# A nanobody against a bacterial DUF433 protein

We begin with a nanobody of 118 residues that sits against a bacterial DUF433 domain-containing protein, using all three CDR loops and part of its framework.

Here is the target: MEHKRIDVNPGIMFGKPIIKGTRITVEHILRKLAGGMTADEIIKDHPHLKPEDIFAAERFAADYLAQEEIVFASGSKL

And here is the starting nanobody: QVKLEESGGGLVQAGGSLRLSCAASGSIFSIDFMGWFRQAPGKEREFVADIALSDGSTYYADSVKGRFTIYRDNYKNTVYLQMNSLKPEDTAVYYCNAQDFSNYKTYWGQGTQVTVSS

Modelled complex:
Amino acid sequence: MEHKRIDVNPGIMFGKPIIKGTRITVEHILRKLAGGMTADEIIKDHPHLKPEDIFAAERFAADYLAQEEIVFASGSKL
Amino acid sequence: QVKLEESGGGLVQAGGSLRLSCAASGSIFSIDFMGWFRQAPGKEREFVADIALSDGSTYYADSVKGRFTIYRDNYKNTVYLQMNSLKPEDTAVYYCNAQDFSNYKTYWGQGTQVTVSS
Repeated sequence: MEHKRIDVNPGIMFGKPIIKGTRITVEHILRKLAGGMTADEIIKDHPHLKPEDIFAAERFAADYLAQEEIVFASGSKL
Repeated sequence: QVKLEESGGGLVQAGGSLRLSCAASGSIFSIDFMGWFRQAPGKEREFVADIALSDGSTYYADSVKGRFTIYRDNYKNTVYLQMNSLKPEDTAVYYCNAQDFSNYKTYWGQGTQVTVSS
């Protein structure tokens, strides 16, 4: 599955999946959601994120749990 | 809780320089990143720059790359934004931002006005 808004960079957050063009990890977004934050509240905390970035984090996690082949924005594979 | 206090804003002519400061106090040991956002009238708040407190690595918005430099003072829990070659488009309220990755918390300062006249 392609994840055009998700990237990995070994020099950023130890290579954890991030929202492309930011230092915000997919994990960070999911933890805020799990803590009861809405997408709008997360964007207030991280104003350079868009609603599409929140959806992208959720889809990445779903595909990861389903053991789908994951292709990052850079073209590299998980 | 973390409190952020910005200073250093003001009026400057195009081509000039300013240095913004953001001092952090309170429960600061879990802060992972400090940085700056800005908001011009009628626009959304946009990312400017940040610095990772663990290793000093920096990240810049394309619009300020090469003109702005973010750095920290190891002794004062203070982050600076050196703004050079200022343009009228840099006019905004600049907000200090801190990210606590361990507790998933975000902190904002009250903002400092930067006005660049042509």

Every structure and every verdict on binding here comes from computation, not experiment. Numbering runs sequentially along each chain, with no antibody scheme.

Look first at the target's R23, in a loop. The binder's D50 forms a salt bridge with it, S57 hydrogen-bonds to it, and F33 and Y59 lie against it. From CDR3, F101 meets target M13 and H28, Y104 covers the target's helical H28, R31 and K32, and T106 rests on target D45. Framework residues F37, R45, F47 and W108 gather around target P47 and H48.

Each step makes replacements in the baseline, our best design so far, and is compared with it.

## CDR3 and the target's helices

Step 1 is F101V+Y104E, and computed binding goes down. Both replacements remove aromatic rings from target H28, and no reliable pose emerges. Glutamate could in principle pair with target R31 or K32, but perhaps charge cannot make up for the lost surface.

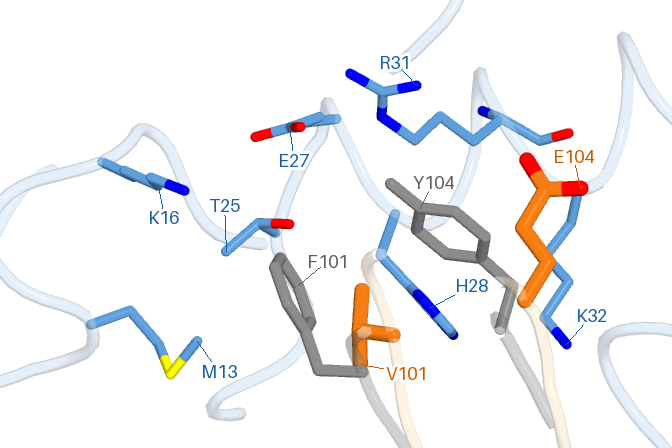
F101V+Y104E near target M13, H28, R31 and K32, with old side chains gray, new ones orange and target residues blue. Here and below, any dashes link polar atoms that lie close in one sampled model; the text goes by what most predictions agree on, which may be fewer bonds.

Step 2, F101L+T106Q, gives a poorer predicted binder. Leucine replaces the flat ring against target M13 and H28, and glutamine lengthens the side chain at target D45. The placement is uncertain, and either replacement could be responsible.

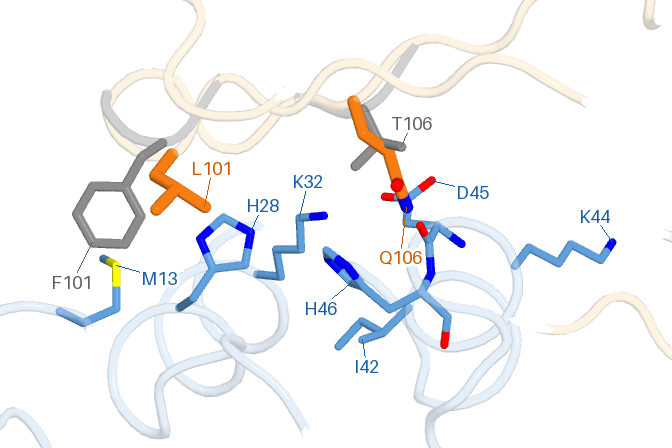
F101L+T106Q laid onto the baseline pose, near target M13, H28 and D45.

## Binder positions 59 and 99

With step 3, Y59I+Q99Y+T106V, the modelled interface improves. In CDR2, I59 gives up tyrosine's hydrogen bond to the backbone of target G21, keeps T22 and R23, and gains a hydrophobic partner in I12. In CDR3, where glutamine only grazed the target, Y99 hydrogen-bonds to its H28 and K32 and leans on H46. V106 stays on target D45, while binder F33 loses target M13. We cannot divide the credit, and all three replacements enter the baseline.

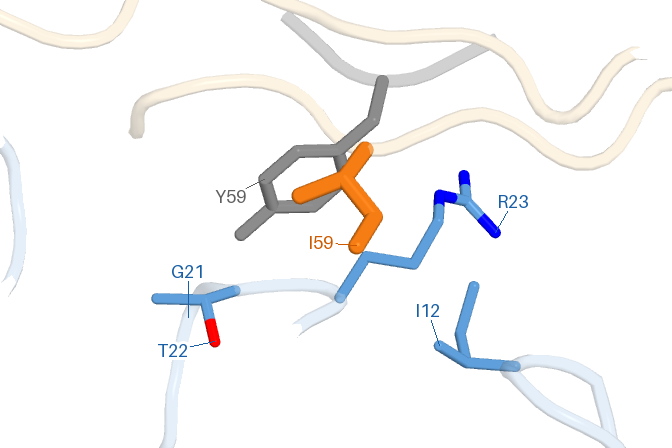
Y59I beside target I12, G21, T22 and R23.

Step 4 brings I59W+Y104Q+V106H, and predicted affinity is much lower. Bulky rings replace the compact side chains at target I12 and D45, and the ring against target H28 and K32 disappears. Crowding is plausible, but we have no dependable structure to check.

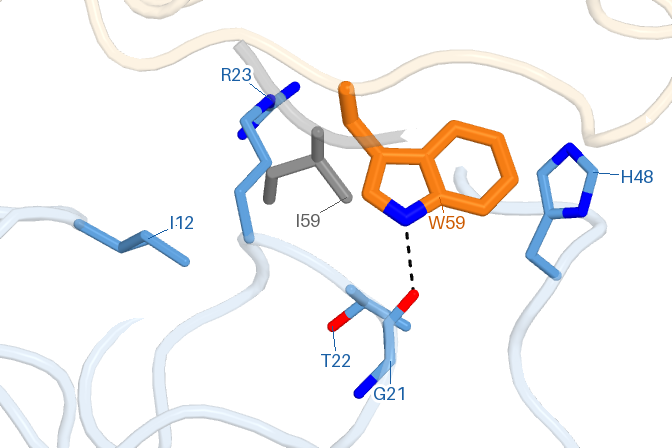
I59W with target I12, T22, R23 and H48.

Step 5, Y99S alone, sends computed binding sharply up. Tyrosine's hydrogen bonds to target H28 and K32 vanish, and serine merely brushes target H46, so the contacts do not explain the gain. Perhaps the large ring costs more in crowding or in burying polar groups than its bonds repay. We carry S99 forward.

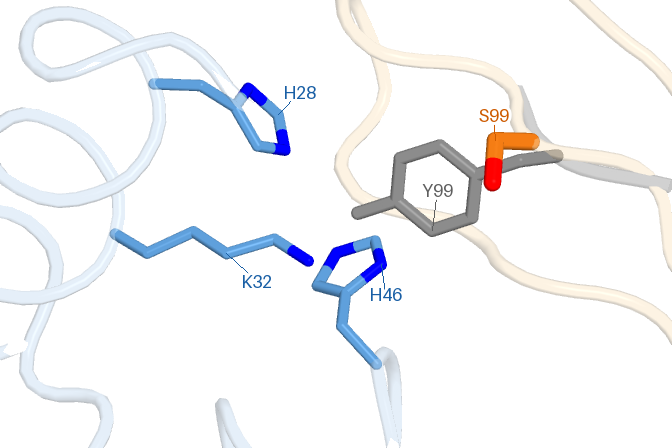
Y99S near target H28, K32 and H46.

## Binder position 33 and the flanks of CDR2 and CDR3

In step 6, F33I+I59Y, the modelled interface deteriorates badly. In CDR1, I33 still touches target R23. Y59 hydrogen-bonds to the backbone of target G21 and T22 but no longer lies against R23. Elsewhere, binder F101 loses target I24, and binder R45 gains target P47. Again, added hydrogen bonds are no guarantee.

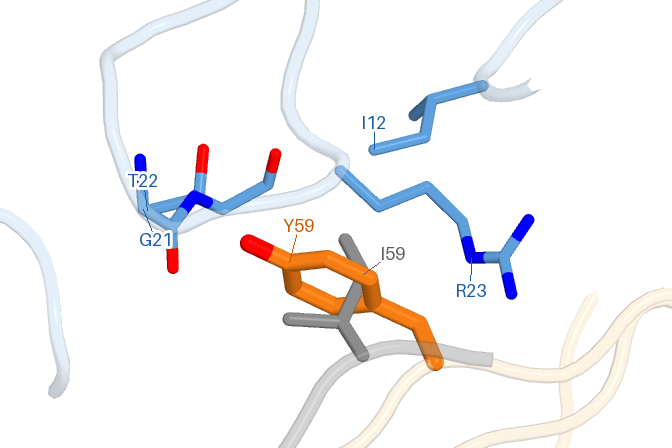
I59Y alongside target I12, G21, T22 and R23.

Step 7, T58D+V106L, is predicted to weaken binding greatly. The nanobody shifts: L106 leaves target D45 for I24 and H46, and D58 in CDR2 has no lasting partner. Binder E44 gains a salt bridge to target K50, and binder R45 reaches target P47. But binder F37 and F47 lose target P47 and H48 respectively, and S57 loses its backbone hydrogen bond to target R23. The new contacts apparently cannot replace the old.

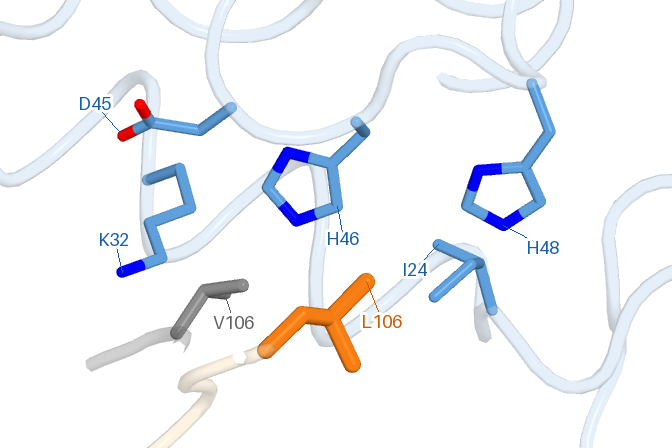
V106L among target I24, D45, H46 and H48.

Step 8 is A52Y+V106L, a far poorer predicted binder. A large ring replaces a CDR2 alanine at the edge of target R23, and no trustworthy pose results. Leucine at 106 is shared with the previous step, which makes it a suspect, though it is not tested alone.

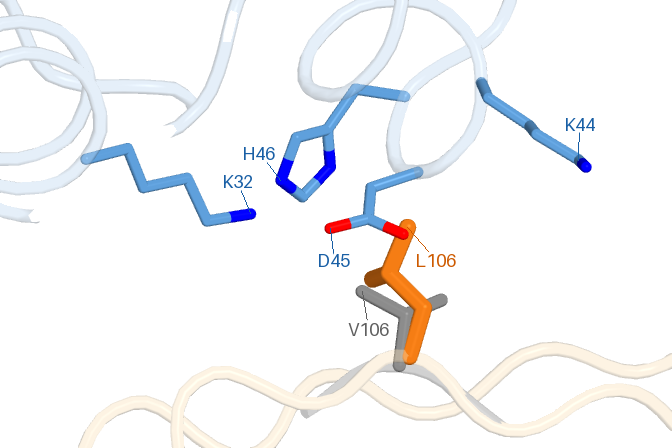
V106L laid onto the baseline pose, near target K32, D45 and H46.

For step 9 we have just F33L, and computed binding falls steeply. Leucine still meets target R23, while binder F101 loses target I24. An aromatic face can stack against arginine's flat, charged end as leucine cannot, so we can infer that the kind of contact matters here.

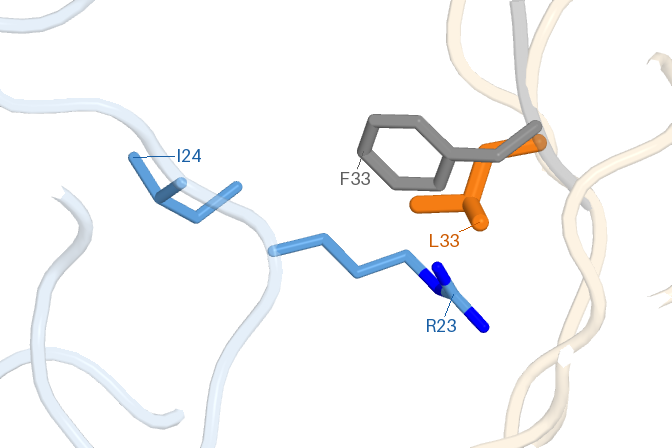
F33L beside target R23 and I24.

Step 10, I28T+T58E, leaves predicted affinity about the same. Position 28 in CDR1 has no regular partner either way, and glutamate at 58 only skims target I12 and R23, as threonine does. We keep the baseline from step 5.

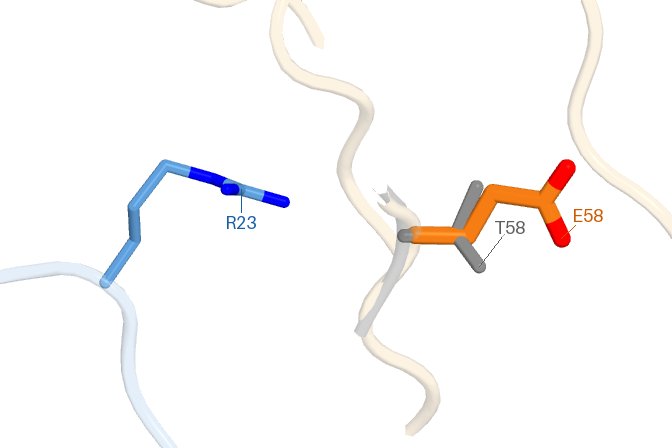
T58E near target R23.

With F33L+I59L+S99R in step 11, predicted affinity is far lower. This alters side chains flanking target R23 and puts a long, charged residue near target H46. The pose is unresolved, and since F33L is costly by itself, we learn little about its companions.

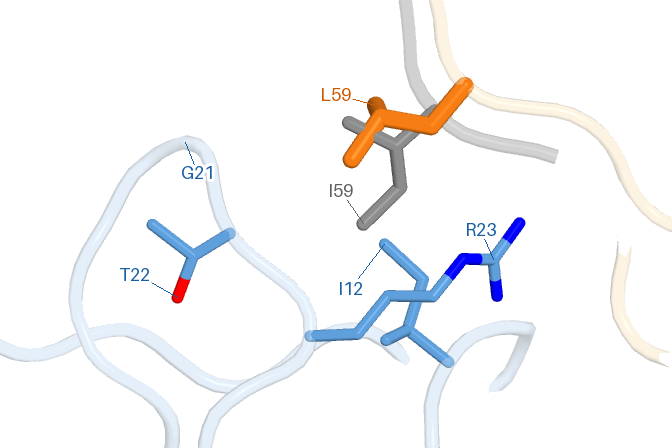
I59L with target I12, G21, T22 and R23.

## CDR2 and its neighbours

Step 12, I51D+V106K, makes a much poorer predicted binder. Lysine might seem a natural partner for target D45, but no credible pose supports that pairing. Binder I51 hardly reaches target R23; this position usually faces into the nanobody, so a charge there may disturb CDR2.

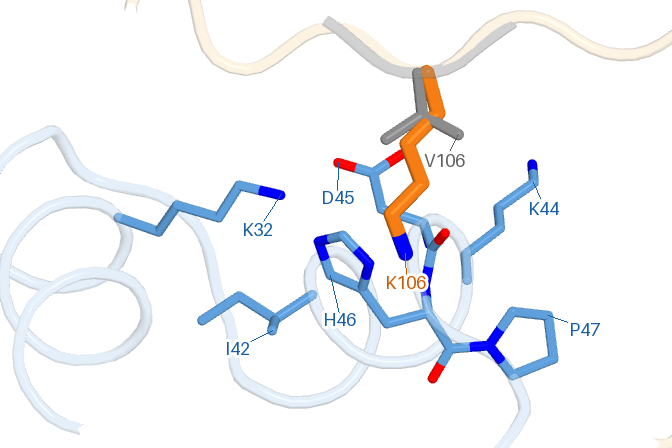
V106K laid onto the baseline pose, near target K32, K44, D45 and H46.

At step 13, I51P+S57A+T58D, computed binding drops a long way. Alanine lacks the hydroxyl that S57 offers target R23, and proline may distort the strand next to binder D50. With the placement uncertain, both explanations remain inferences.

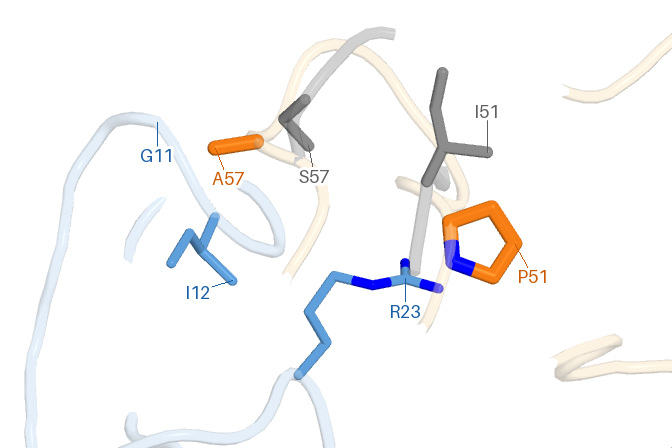
I51P+S57A near target G11, I12 and R23.

Step 14 is D55Q+S57L+T58G, and the modelled interface deteriorates. Q55 gains target F14, L57 gains target G11 and I12, and G58 stays peripheral. Position 57 keeps its backbone hydrogen bond to target R23 but loses the side-chain one. That loss, or glycine's flexibility, may outweigh the added packing.

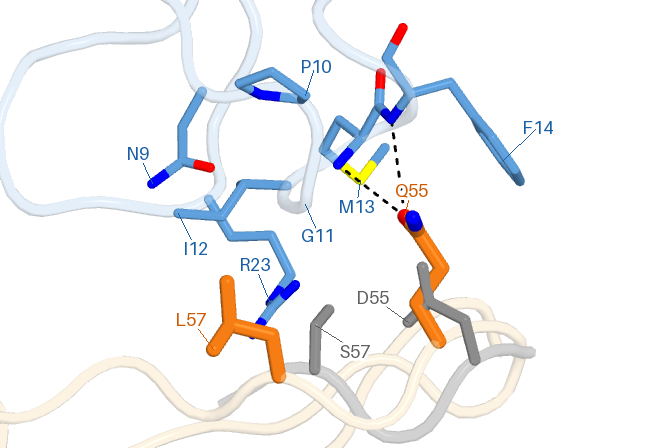
D55Q+S57L beside target G11, I12, F14 and R23.

Step 15 takes I28T by itself, and computed binding is essentially unchanged. Neither side chain engages the target consistently, in keeping with step 10. The baseline retains isoleucine.

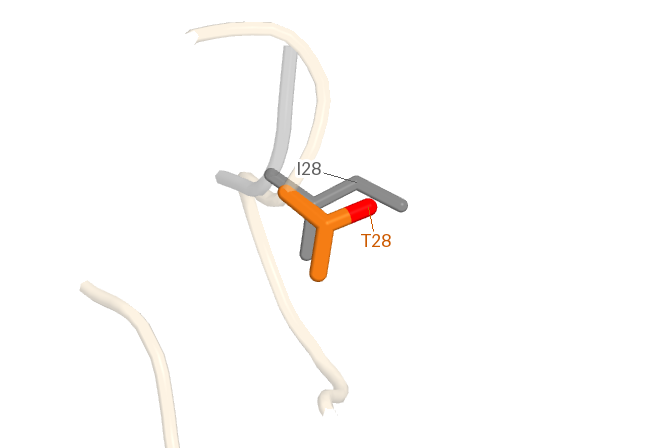
I28T, with no target residue close enough to draw.

Step 16, F33V+S57N+T58N, is predicted to weaken binding. N57 preserves the hydrogen bonding to target R23 and also bonds to the backbone of target G11, while N58 stays at the margin. V33 still touches R23, but binder F101 loses target I24. The missing ring at 33 is a plausible cause, given step 9.

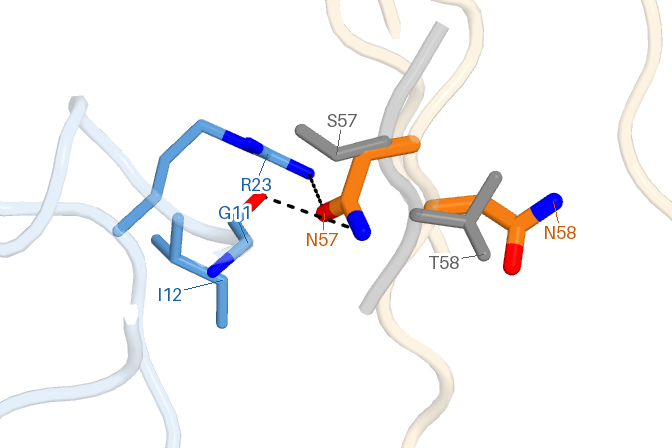
S57N+T58N with target G11, I12 and R23.

## Around target H28 and R23

Step 17, F33Y+F101N, yields a better predicted binder. Y33 keeps an aromatic face on target R23. N101 lets go of target M13 and I24 but stays against H28, where a small amide may suit the polar histidine, and binder R45 picks up target P47. Notice that contact with I24 proves dispensable here, so its loss alone is an unlikely explanation for the earlier results at 33. Neither replacement is isolated, and both join the baseline.

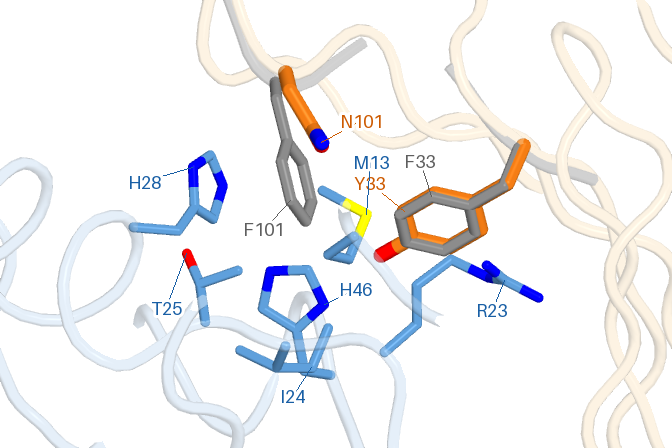
F33Y+F101N near target M13, R23, I24 and H28.

In step 18, A52V+N101K+Y104M, predicted affinity is much lower. Lysine brings positive charge toward a target helix already carrying R31 and K32, methionine replaces the ring covering them, and valine adds bulk near target R23. Any of these could hurt, and there is no reliable pose to decide among them.

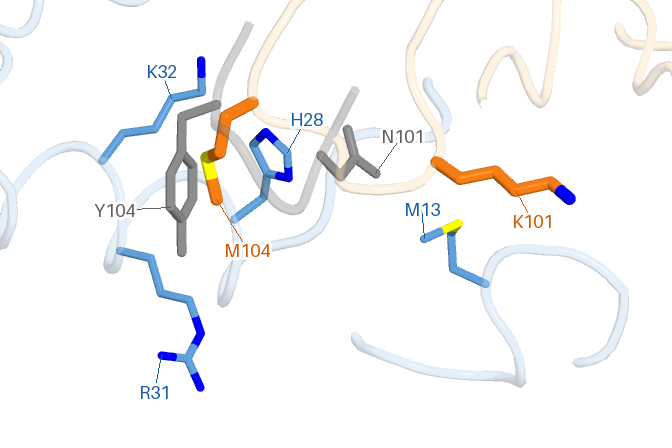
N101K+Y104M beside target M13, H28, R31 and K32.

Step 19 is D50G+I51M, and computed binding goes down sharply. Glycine removes the carboxylate that pairs with target R23, and the nanobody finds no convincing placement. The lost salt bridge is the likeliest cause, although methionine may contribute.

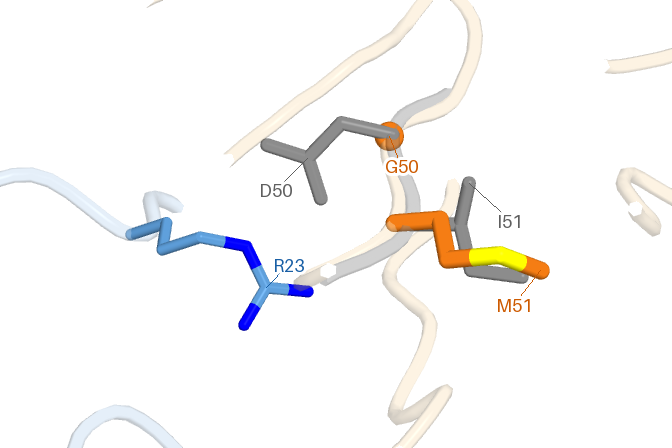
D50G+I51M laid onto the baseline pose, next to target R23.

## The whole interface

The best design is the baseline from step 17. It differs from the start by F33Y+Y59I+Q99S+F101N+T106V and is a far better predicted binder, with a confidently modelled interface.

Here is its sequence: QVKLEESGGGLVQAGGSLRLSCAASGSIFSIDYMGWFRQAPGKEREFVADIALSDGSTIYADSVKGRFTIYRDNYKNTVYLQMNSLKPEDTAVYYCNASDNSNYKVYWGQGTQVTVSS

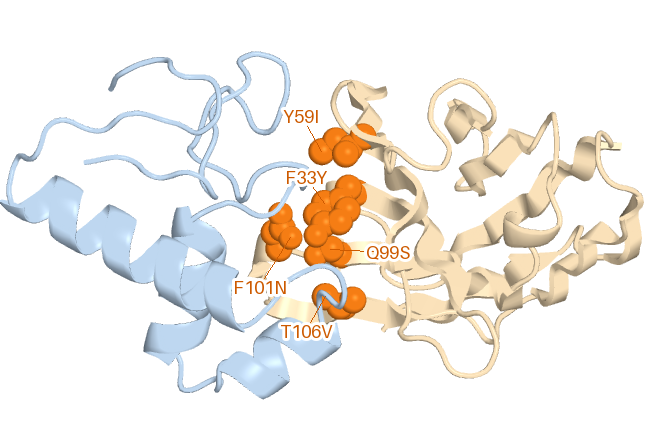
The final complex, with the target pale blue, the binder pale orange and side chains that differ from the start as orange spheres.

So what does this target want? Around its R23, the predictions favor an aromatic ring at binder position 33, aspartate at 50 and a small hydrogen-bonding side chain at 57, with isoleucine at 59 also reaching target I12. Along the target's helices, they favor tyrosine at 104, asparagine at 101 when paired with Y33, and a compact valine at 106, though that evidence comes from combined replacements. Binder F37, R45, F47 and W108 cover target P47 and H48, and alternatives there are untested.

The clearest lessons come from single replacements: the predictions strongly favor serine over tyrosine at 99, and phenylalanine over leucine at 33. More tentatively, they argue against extra bulk at 52 or 106, removing the ring at 104, and disturbing D50 or I51. They favor keeping the chemistry around target R23 intact over simply collecting more contacts.